# A two-helix minibinder against a Litorivivens DUF385 domain-containing protein

## The starting interface

The target is a DUF385 domain-containing protein from Litorivivens.

Target sequence: MANKYSDTAIRMNFLVKPLLRSPLHWLMSSNVALIRFKGRKSGKAFETPVAYTKFDNEFLIGLSETHNRQWWRNYREPWPLQLKYKRRWLEGEAHWLEPGSDAYRQSFDRIFKRVSYLPKIYKVYDFDAAQGLTDAQLQVLLDNGSGMVRFLAKPVAN

Starting design: SGLSNDEQDAIIERIEEPLGELLSKTLDVVIDTLRAKGASRKEIDAGVDAVAAVFNPFFSVLNAQLAALDQ

Here is the predicted structure of the unmutated complex.
Amino acid sequence: MANKYSDTAIRMNFLVKPLLRSPLHWLMSSNVALIRFKGRKSGKAFETPVAYTKFDNEFLIGLSETHNRQWWRNYREPWPLQLKYKRRWLEGEAHWLEPGSDAYRQSFDRIFKRVSYLPKIYKVYDFDAAQGLTDAQLQVLLDNGSGMVRFLAKPVAN
Amino acid sequence: SGLSNDEQDAIIERIEEPLGELLSKTLDVVIDTLRAKGASRKEIDAGVDAVAAVFNPFFSVLNAQLAALDQ
Repeated sequence: MANKYSDTAIRMNFLVKPLLRSPLHWLMSSNVALIRFKGRKSGKAFETPVAYTKFDNEFLIGLSETHNRQWWRNYREPWPLQLKYKRRWLEGEAHWLEPGSDAYRQSFDRIFKRVSYLPKIYKVYDFDAAQGLTDAQLQVLLDNGSGMVRFLAKPVAN
Repeated sequence: SGLSNDEQDAIIERIEEPLGELLSKTLDVVIDTLRAKGASRKEIDAGVDAVAAVFNPFFSVLNAQLAALDQ
């Protein structure tokens, strides 16, 4: 299943693969990137589009319906990932954030403060940036199977 | 004809910013309206998903048009 998509195909994917992606991946193309990785056991190469929110070299990749997705399972421990940011493949490592952990909660709080419509996409309807994510809102994320993969890009060489 | 990468990115951001604002406001109106009518949580969730699905083609078409201008 190596390299299913080109840059042109990544843009066309918003029209043809709704079942493979949550609605989150379809909304903001400037915050959608192709990632590629090798499976930990199989060694097979995979590529898939993901939605992200960028904080310098940190990319927070939100997921929905995580029970129905397999690729994040490679990232229960830190594992290599490549992410195409605009026109460049960035190298780095990604790590699945344990649902309900402090890191998980902080990650959703950060993206919700950055992108005003995003809480509603995750079915968190009363998010208040001054208050931050509440315990009840965190439970909505957990009940809905929302996930987070944190990617740290290596510095880019000149 | 030949836009730099920075110029392309700036154009995309200028167009996508109002779309994101419209999406946020549309979601607010849909959620508030459904709540006022006593809609269930499941109905509100479905309404949000429906709005998101409507907005997705706008972003897809825009990016396809910008890619065509680049080549």

The binder lays two helices across the target. Early in helix 1, Asn5 and Asp9 meet target Lys86 and Arg87, while the middle of that helix rests against target Tyr117 and Lys120. Near the turn, the helices engage target Lys123, Tyr125 and Asp126, and helix 2 continues past target Trp26 and Leu27.

All structures and effects on binding described here are computed, not measured. Each step changes the baseline, meaning the best design so far, and is compared with it. Residues belong to the binder unless marked as the target's.

## Contacts at target Tyr125, Tyr117 and Ser30

Step 1 makes Asp45Trp in helix 2, where the aspartate lies against target Lys123 and hydrogen-bonds to target Tyr125. Computed binding drops sharply, and the binder can no longer be placed reliably. A bulky indole probably cannot fit a site suited to a small polar group.

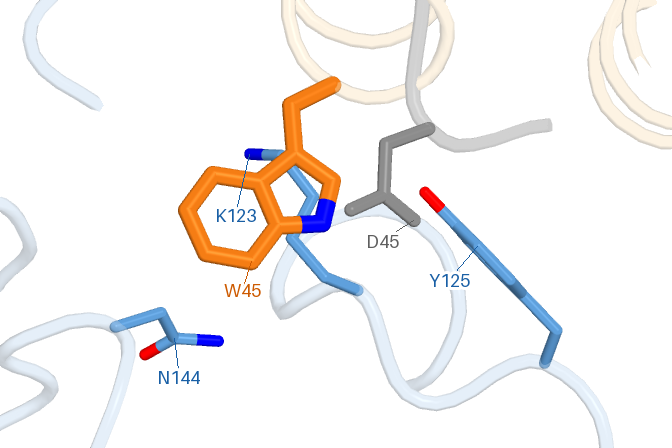
Asp45Trp beside target Lys123, Tyr125 and Asn144, with the old side chain in gray, the new one in orange and target residues in blue. The close-ups each come from a single predicted structure, whose polar contacts are dashed; the discussion ignores those that don't recur across predictions.

Step 2 makes Gln8Lys+Ser24Gly in helix 1. Gln8 has no lasting contact, and Ser24 rests on target Tyr117. The design ranks about the same, so the baseline stays. The binder shifts, Lys8 finds no partner and Gly24 only grazes the tyrosine, suggesting that neither original side chain contributes much here.

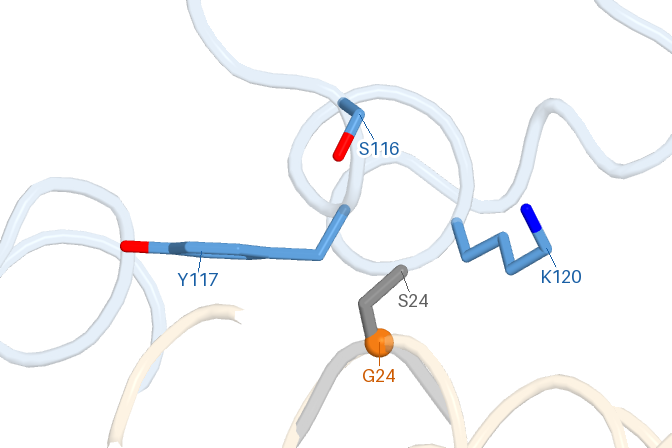
Ser24Gly with target Ser116, Tyr117 and Lys120.

Step 3, Glu16Met, replaces a helix 1 residue that hydrogen-bonds to target Ser30. The modelled interface improves, and Met16 joins the baseline. The methionine only brushes target Asn31, but the binder shifts: Glu13 forms a salt bridge with target Lys86, Phe59 meets target Ser29, and Asn63 meets target Val32. The benefit may come from this reseating more than from the methionine's own contact.

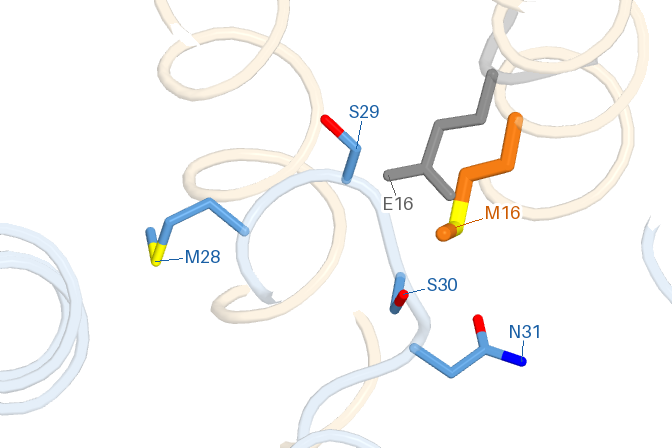
Glu16Met with target Met28, Ser29, Ser30 and Asn31.

## The middle of helix 1 and target Lys120

Step 4 tries Ser24Asp at the serine resting on target Tyr117. Computed binding holds level, and the change is not kept. Asp24 adds a hydrogen bond to target Ser116 and a salt bridge to target Lys120, but the binder moves, and Glu13 and Asn63 lose their recent contacts. The gains and losses may cancel.

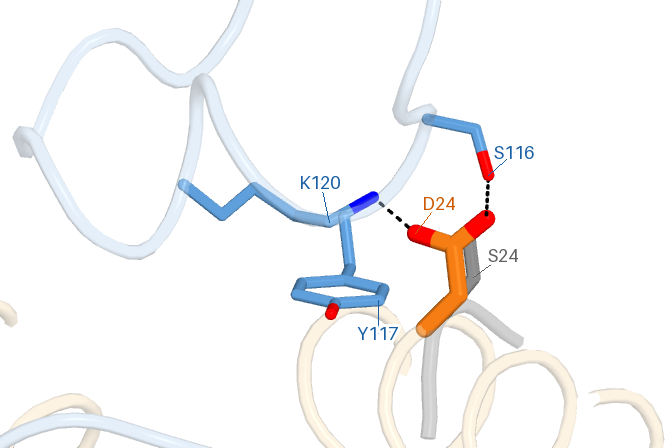
Ser24Asp with target Ser116, Tyr117 and Lys120.

Step 5 is Leu27Val+Ala52Ser. Leu27 packs against target Lys120, while Ala52 in helix 2 lightly touches target Ser29 and Ile121. The pair ranks far worse. Val27 still reaches the lysine and Ser52 grazes the isoleucine, but the shifted binder loses the bridge from Arg35 to target Asp126. Valine is shorter than leucine and less favorable in helices, which could matter, though the two changes are not separated.

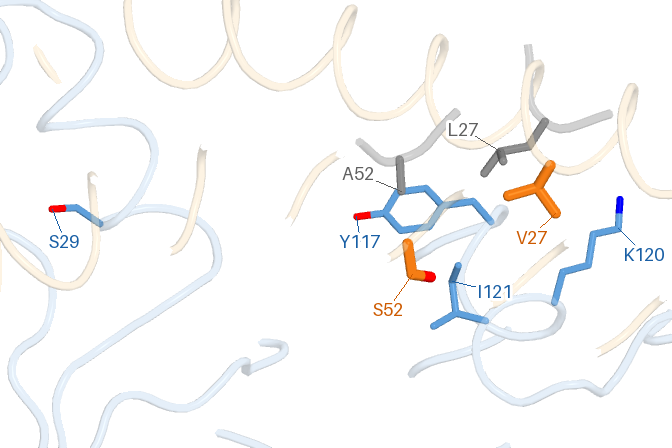
Leu27Val+Ala52Ser with target Ser29, Tyr117, Lys120 and Ile121.

Step 6, Leu27Trp, puts a larger side chain at the same contact with target Lys120. The modelled interface deteriorates badly. Trp27 touches both target Lys120 and Ile121, yet the bridges from Asp9 to target Arg87 and from Glu13 to target Lys86 break. The ring seems to gain local contact by displacing the rest of the helix.

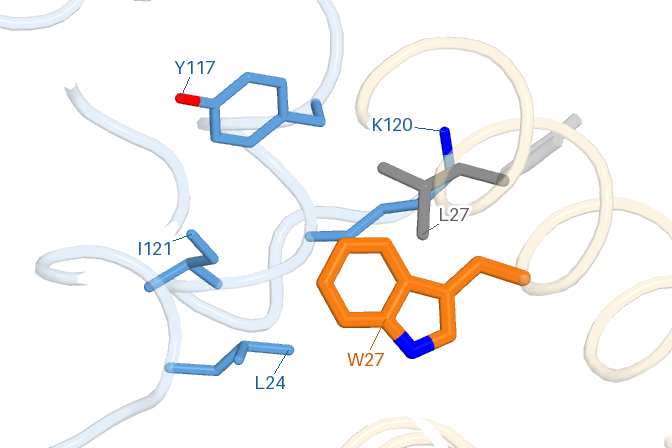
Leu27Trp with target Leu24, Tyr117, Lys120 and Ile121.

## Along helix 2

Step 7, Asp49Ala+Asp70Ala, removes two acids that in the baseline pair with target Lys123 and Arg11, respectively. Computed binding goes down. Neither alanine holds a contact, and Val48 slips off target Lys123 as the binder moves. Lost charge pairing is a likely cause, but each acid's share is unknown.

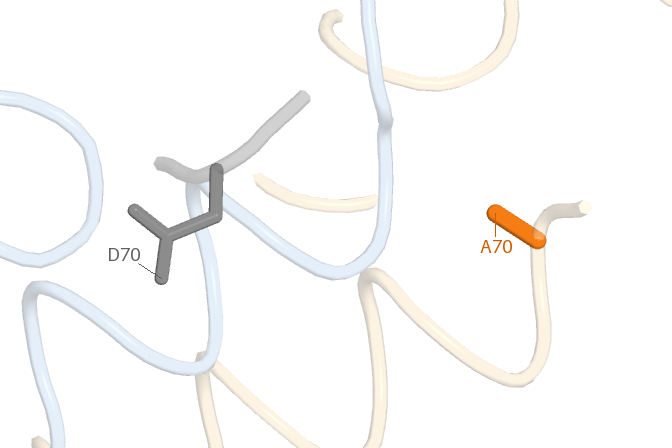
Asp70Ala, with the old binder overlaid on the new pose and no target residue near enough to draw.

Step 8 makes Val61Thr at a position that packs against target Met12. The design ranks worse. Thr61 does not keep that contact, and Phe59 leaves target Ser29. Threonine is close to valine in shape, so its hydroxyl is probably a poor match for the nonpolar methionine.

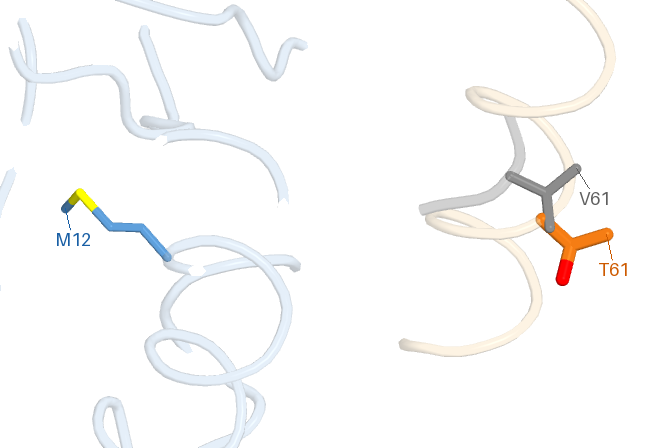
Val61Thr with target Met12.

Step 9, Leu66Lys, changes a leucine lying against target Lys86. Computed binding goes up, and Lys66 is carried forward with Met16. The lysine itself has no steady partner in this model. The binder shifts, bringing Ile12 onto target Trp26 and Leu27 and Ile15 onto target Leu27, while the Glu13, Phe59 and Asn63 contacts from step 3 disappear. The new hydrophobic packing may outweigh those losses.

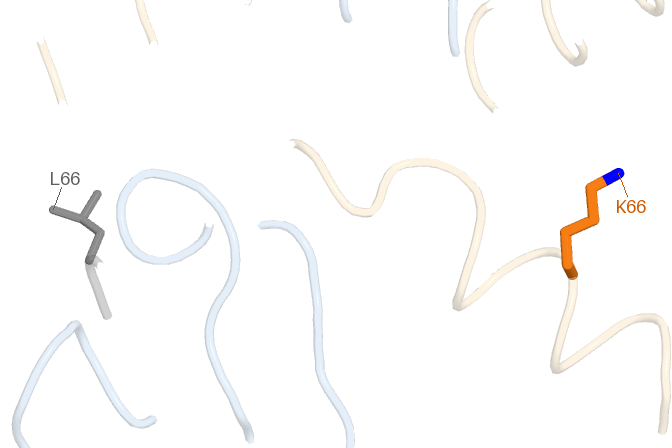
Leu66Lys, with the old binder overlaid on the new pose and no target residue within drawing range.

## Nonpolar positions on both helices

Step 10 tries Leu27Arg at the leucine that leans on target Lys120. The design ranks far worse, and no dependable pose emerges. A positive charge beside the lysine is plausibly repelled. Together with the valine and tryptophan variants, this suggests a site that prefers both the size and the nonpolar character of leucine.

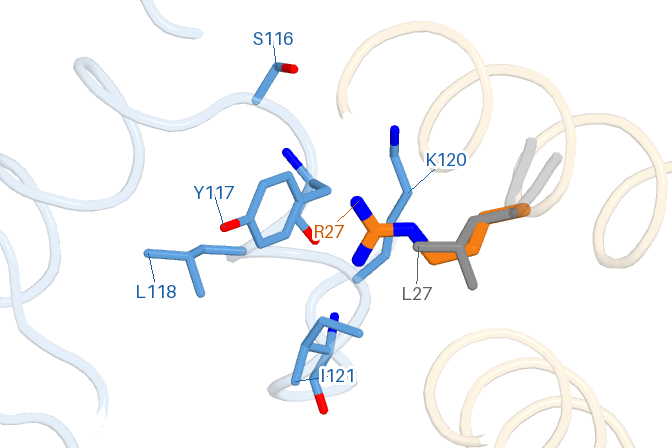
Leu27Arg overlaid on the earlier design's pose, with target Ser116, Tyr117, Leu118, Lys120 and Ile121.

Step 11 makes Leu23Met+Pro57Lys. Leu23 in helix 1 contacts target Tyr117, and Pro57 in helix 2 contacts target Leu24. Computed binding falls steeply. Met23 keeps the tyrosine and adds target Ile121, but Lys57 holds no contact, and Ser24 loses the contacts it has in this baseline with target Ser116 and Lys120. Either change could be responsible for the less favorable seating.

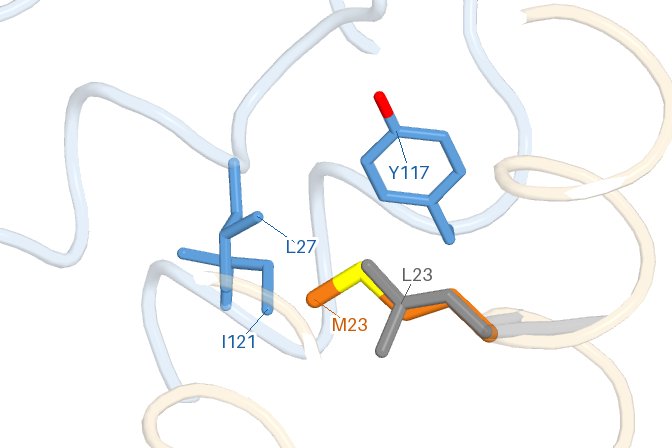
Leu23Met with target Leu27, Tyr117 and Ile121, the old binder overlaid on the new pose.

Step 12, Pro57Asn, alters only the proline that touches target Leu24. The modelled interface deteriorates. Asn57 has no stable partner, and the binder adopts a different pose. Both polar replacements lose this contact, so the proline's nonpolar ring, or its effect on helix shape, may help position helix 2.

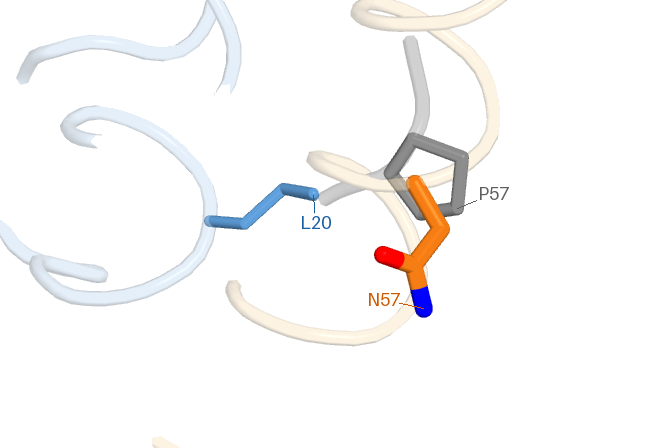
Pro57Asn with target Leu20, the old binder overlaid on the new pose.

## Acidic side chains and the target's basic patches

Step 13 combines Asp9Glu+Ser24Asp. Asp9 bridges to target Lys86 and Arg87, while Ser24 touches target Ser116 and Tyr117 and hydrogen-bonds to target Lys120. The pair ranks better, and both changes enter the baseline. In a different pose, Glu9 keeps both bridges, and Asp24 gains a hydrogen bond to target Ser116 and a salt bridge to target Lys120. Since Ser24Asp alone is neutral in step 4, any benefit from it may depend on the longer reach of Glu9 or on Lys66.

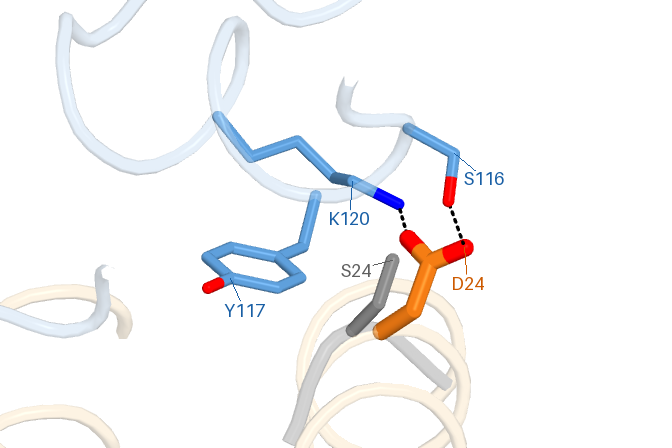
Ser24Asp with target Ser116, Tyr117 and Lys120, the old binder overlaid on the new pose.

Step 14, Asp6Gly+Asp49Ile, replaces acids paired with target Arg87 and Lys123, respectively. Computed binding goes down by a wide margin, leaving the pose too uncertain to read contacts from. Removing bridges at two distant sites is a likely reason, and glycine may also loosen helix 1.

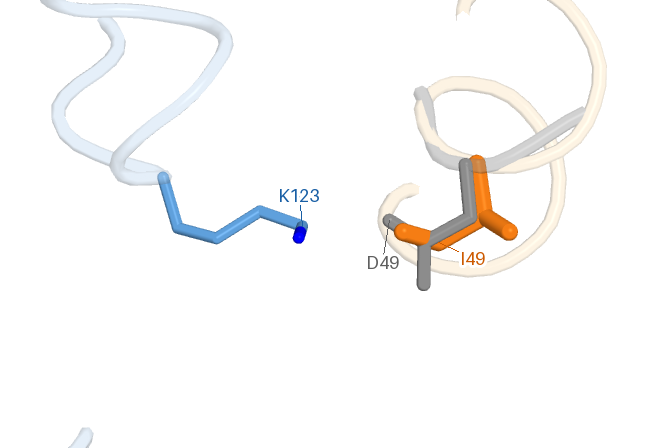
Asp49Ile overlaid on the earlier design's pose, with target Lys123.

Step 15 makes Glu17Asp+Asp24Ser in helix 1. Glu17 has no regular partner, whereas Asp24 engages target Ser116, Tyr117 and Lys120. The modelled interface deteriorates greatly. Ser24 hydrogen-bonds to the lysine but cannot form a salt bridge, and the shifted binder loses bridges from Asp6 and Glu9 to target Arg87 and from Glu13 to target Lys86. This fits a role for the charge at position 24, although aspartate's weaker helix preference at position 17 could also contribute.

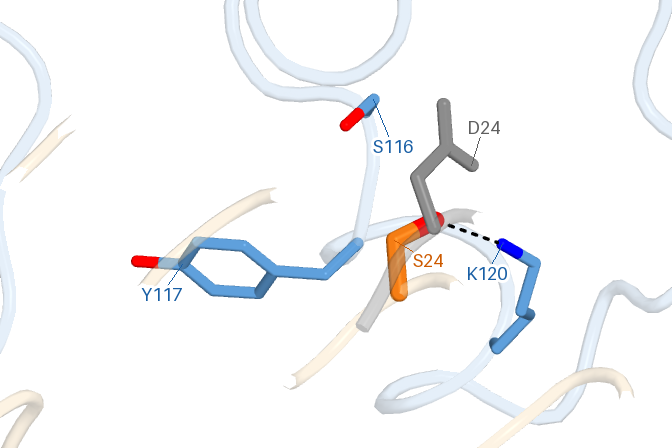
Asp24Ser with target Ser116, Tyr117 and Lys120.

Step 16 tries Asp45Thr at the aspartate touching target Lys123 and Tyr125. The design ranks worse. Thr45 preserves both the packing and the hydrogen bond, so its own contacts do not explain the result. Elsewhere, the bridges from Glu13 to target Lys86 and from Arg35 to target Asp126 are lost. As tryptophan also fares poorly here, a small, negatively charged side chain may be what suits this site.

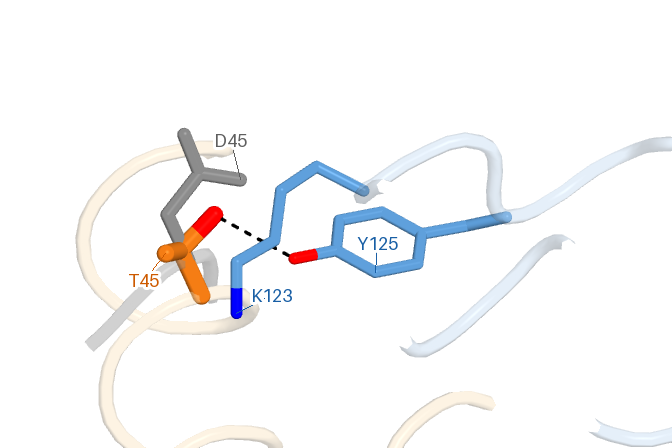
Asp45Thr with target Lys123 and Tyr125.

## The whole interface

The best design overall comes from step 13 and carries Asp9Glu+Glu16Met+Ser24Asp+Leu66Lys. It ranks far better than the start, and its interface is predicted with confidence. In this model, Met16 packs against target Ser30, and Lys66 hydrogen-bonds to that serine's backbone.

Final design: SGLSNDEQEAIIERIMEPLGELLDKTLDVVIDTLRAKGASRKEIDAGVDAVAAVFNPFFSVLNAQKAALDQ

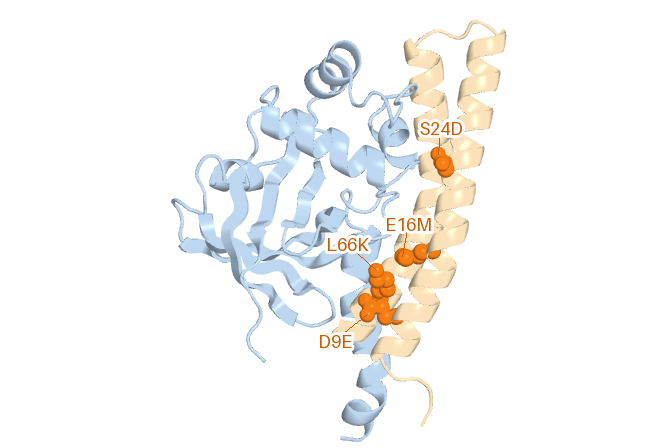
The final complex, with the target in pale blue, the binder in pale orange and the side chains that differ from the start as orange spheres.

The predictions favor acids facing the target's basic residues: positions 6, 9 and 13 toward target Lys86 and Arg87, positions 24 and 28 toward target Lys120, and positions 45 and 49 toward target Lys123. Arg35 supplies the opposite pairing with target Asp126. Support for most of these comes from modelled contacts or paired changes, so their individual weights are uncertain.

Between the charges, the models favor moderately sized nonpolar side chains: Leu23 at target Tyr117, Leu27 at target Lys120, and Ile31, Ile44 and Val48 around target Tyr125, with the rings of Phe55 and Phe59 on target Met28. They also prefer methionine at 16 and lysine at 66, apparently for how the whole binder settles.

The predictions argue against bulk or positive charge at 27, tryptophan or threonine at 45, polar replacements for Pro57 or Val61, and stripping away the bridging acids. An added local contact is not enough by itself, because a shift in pose can break salt bridges far from the change.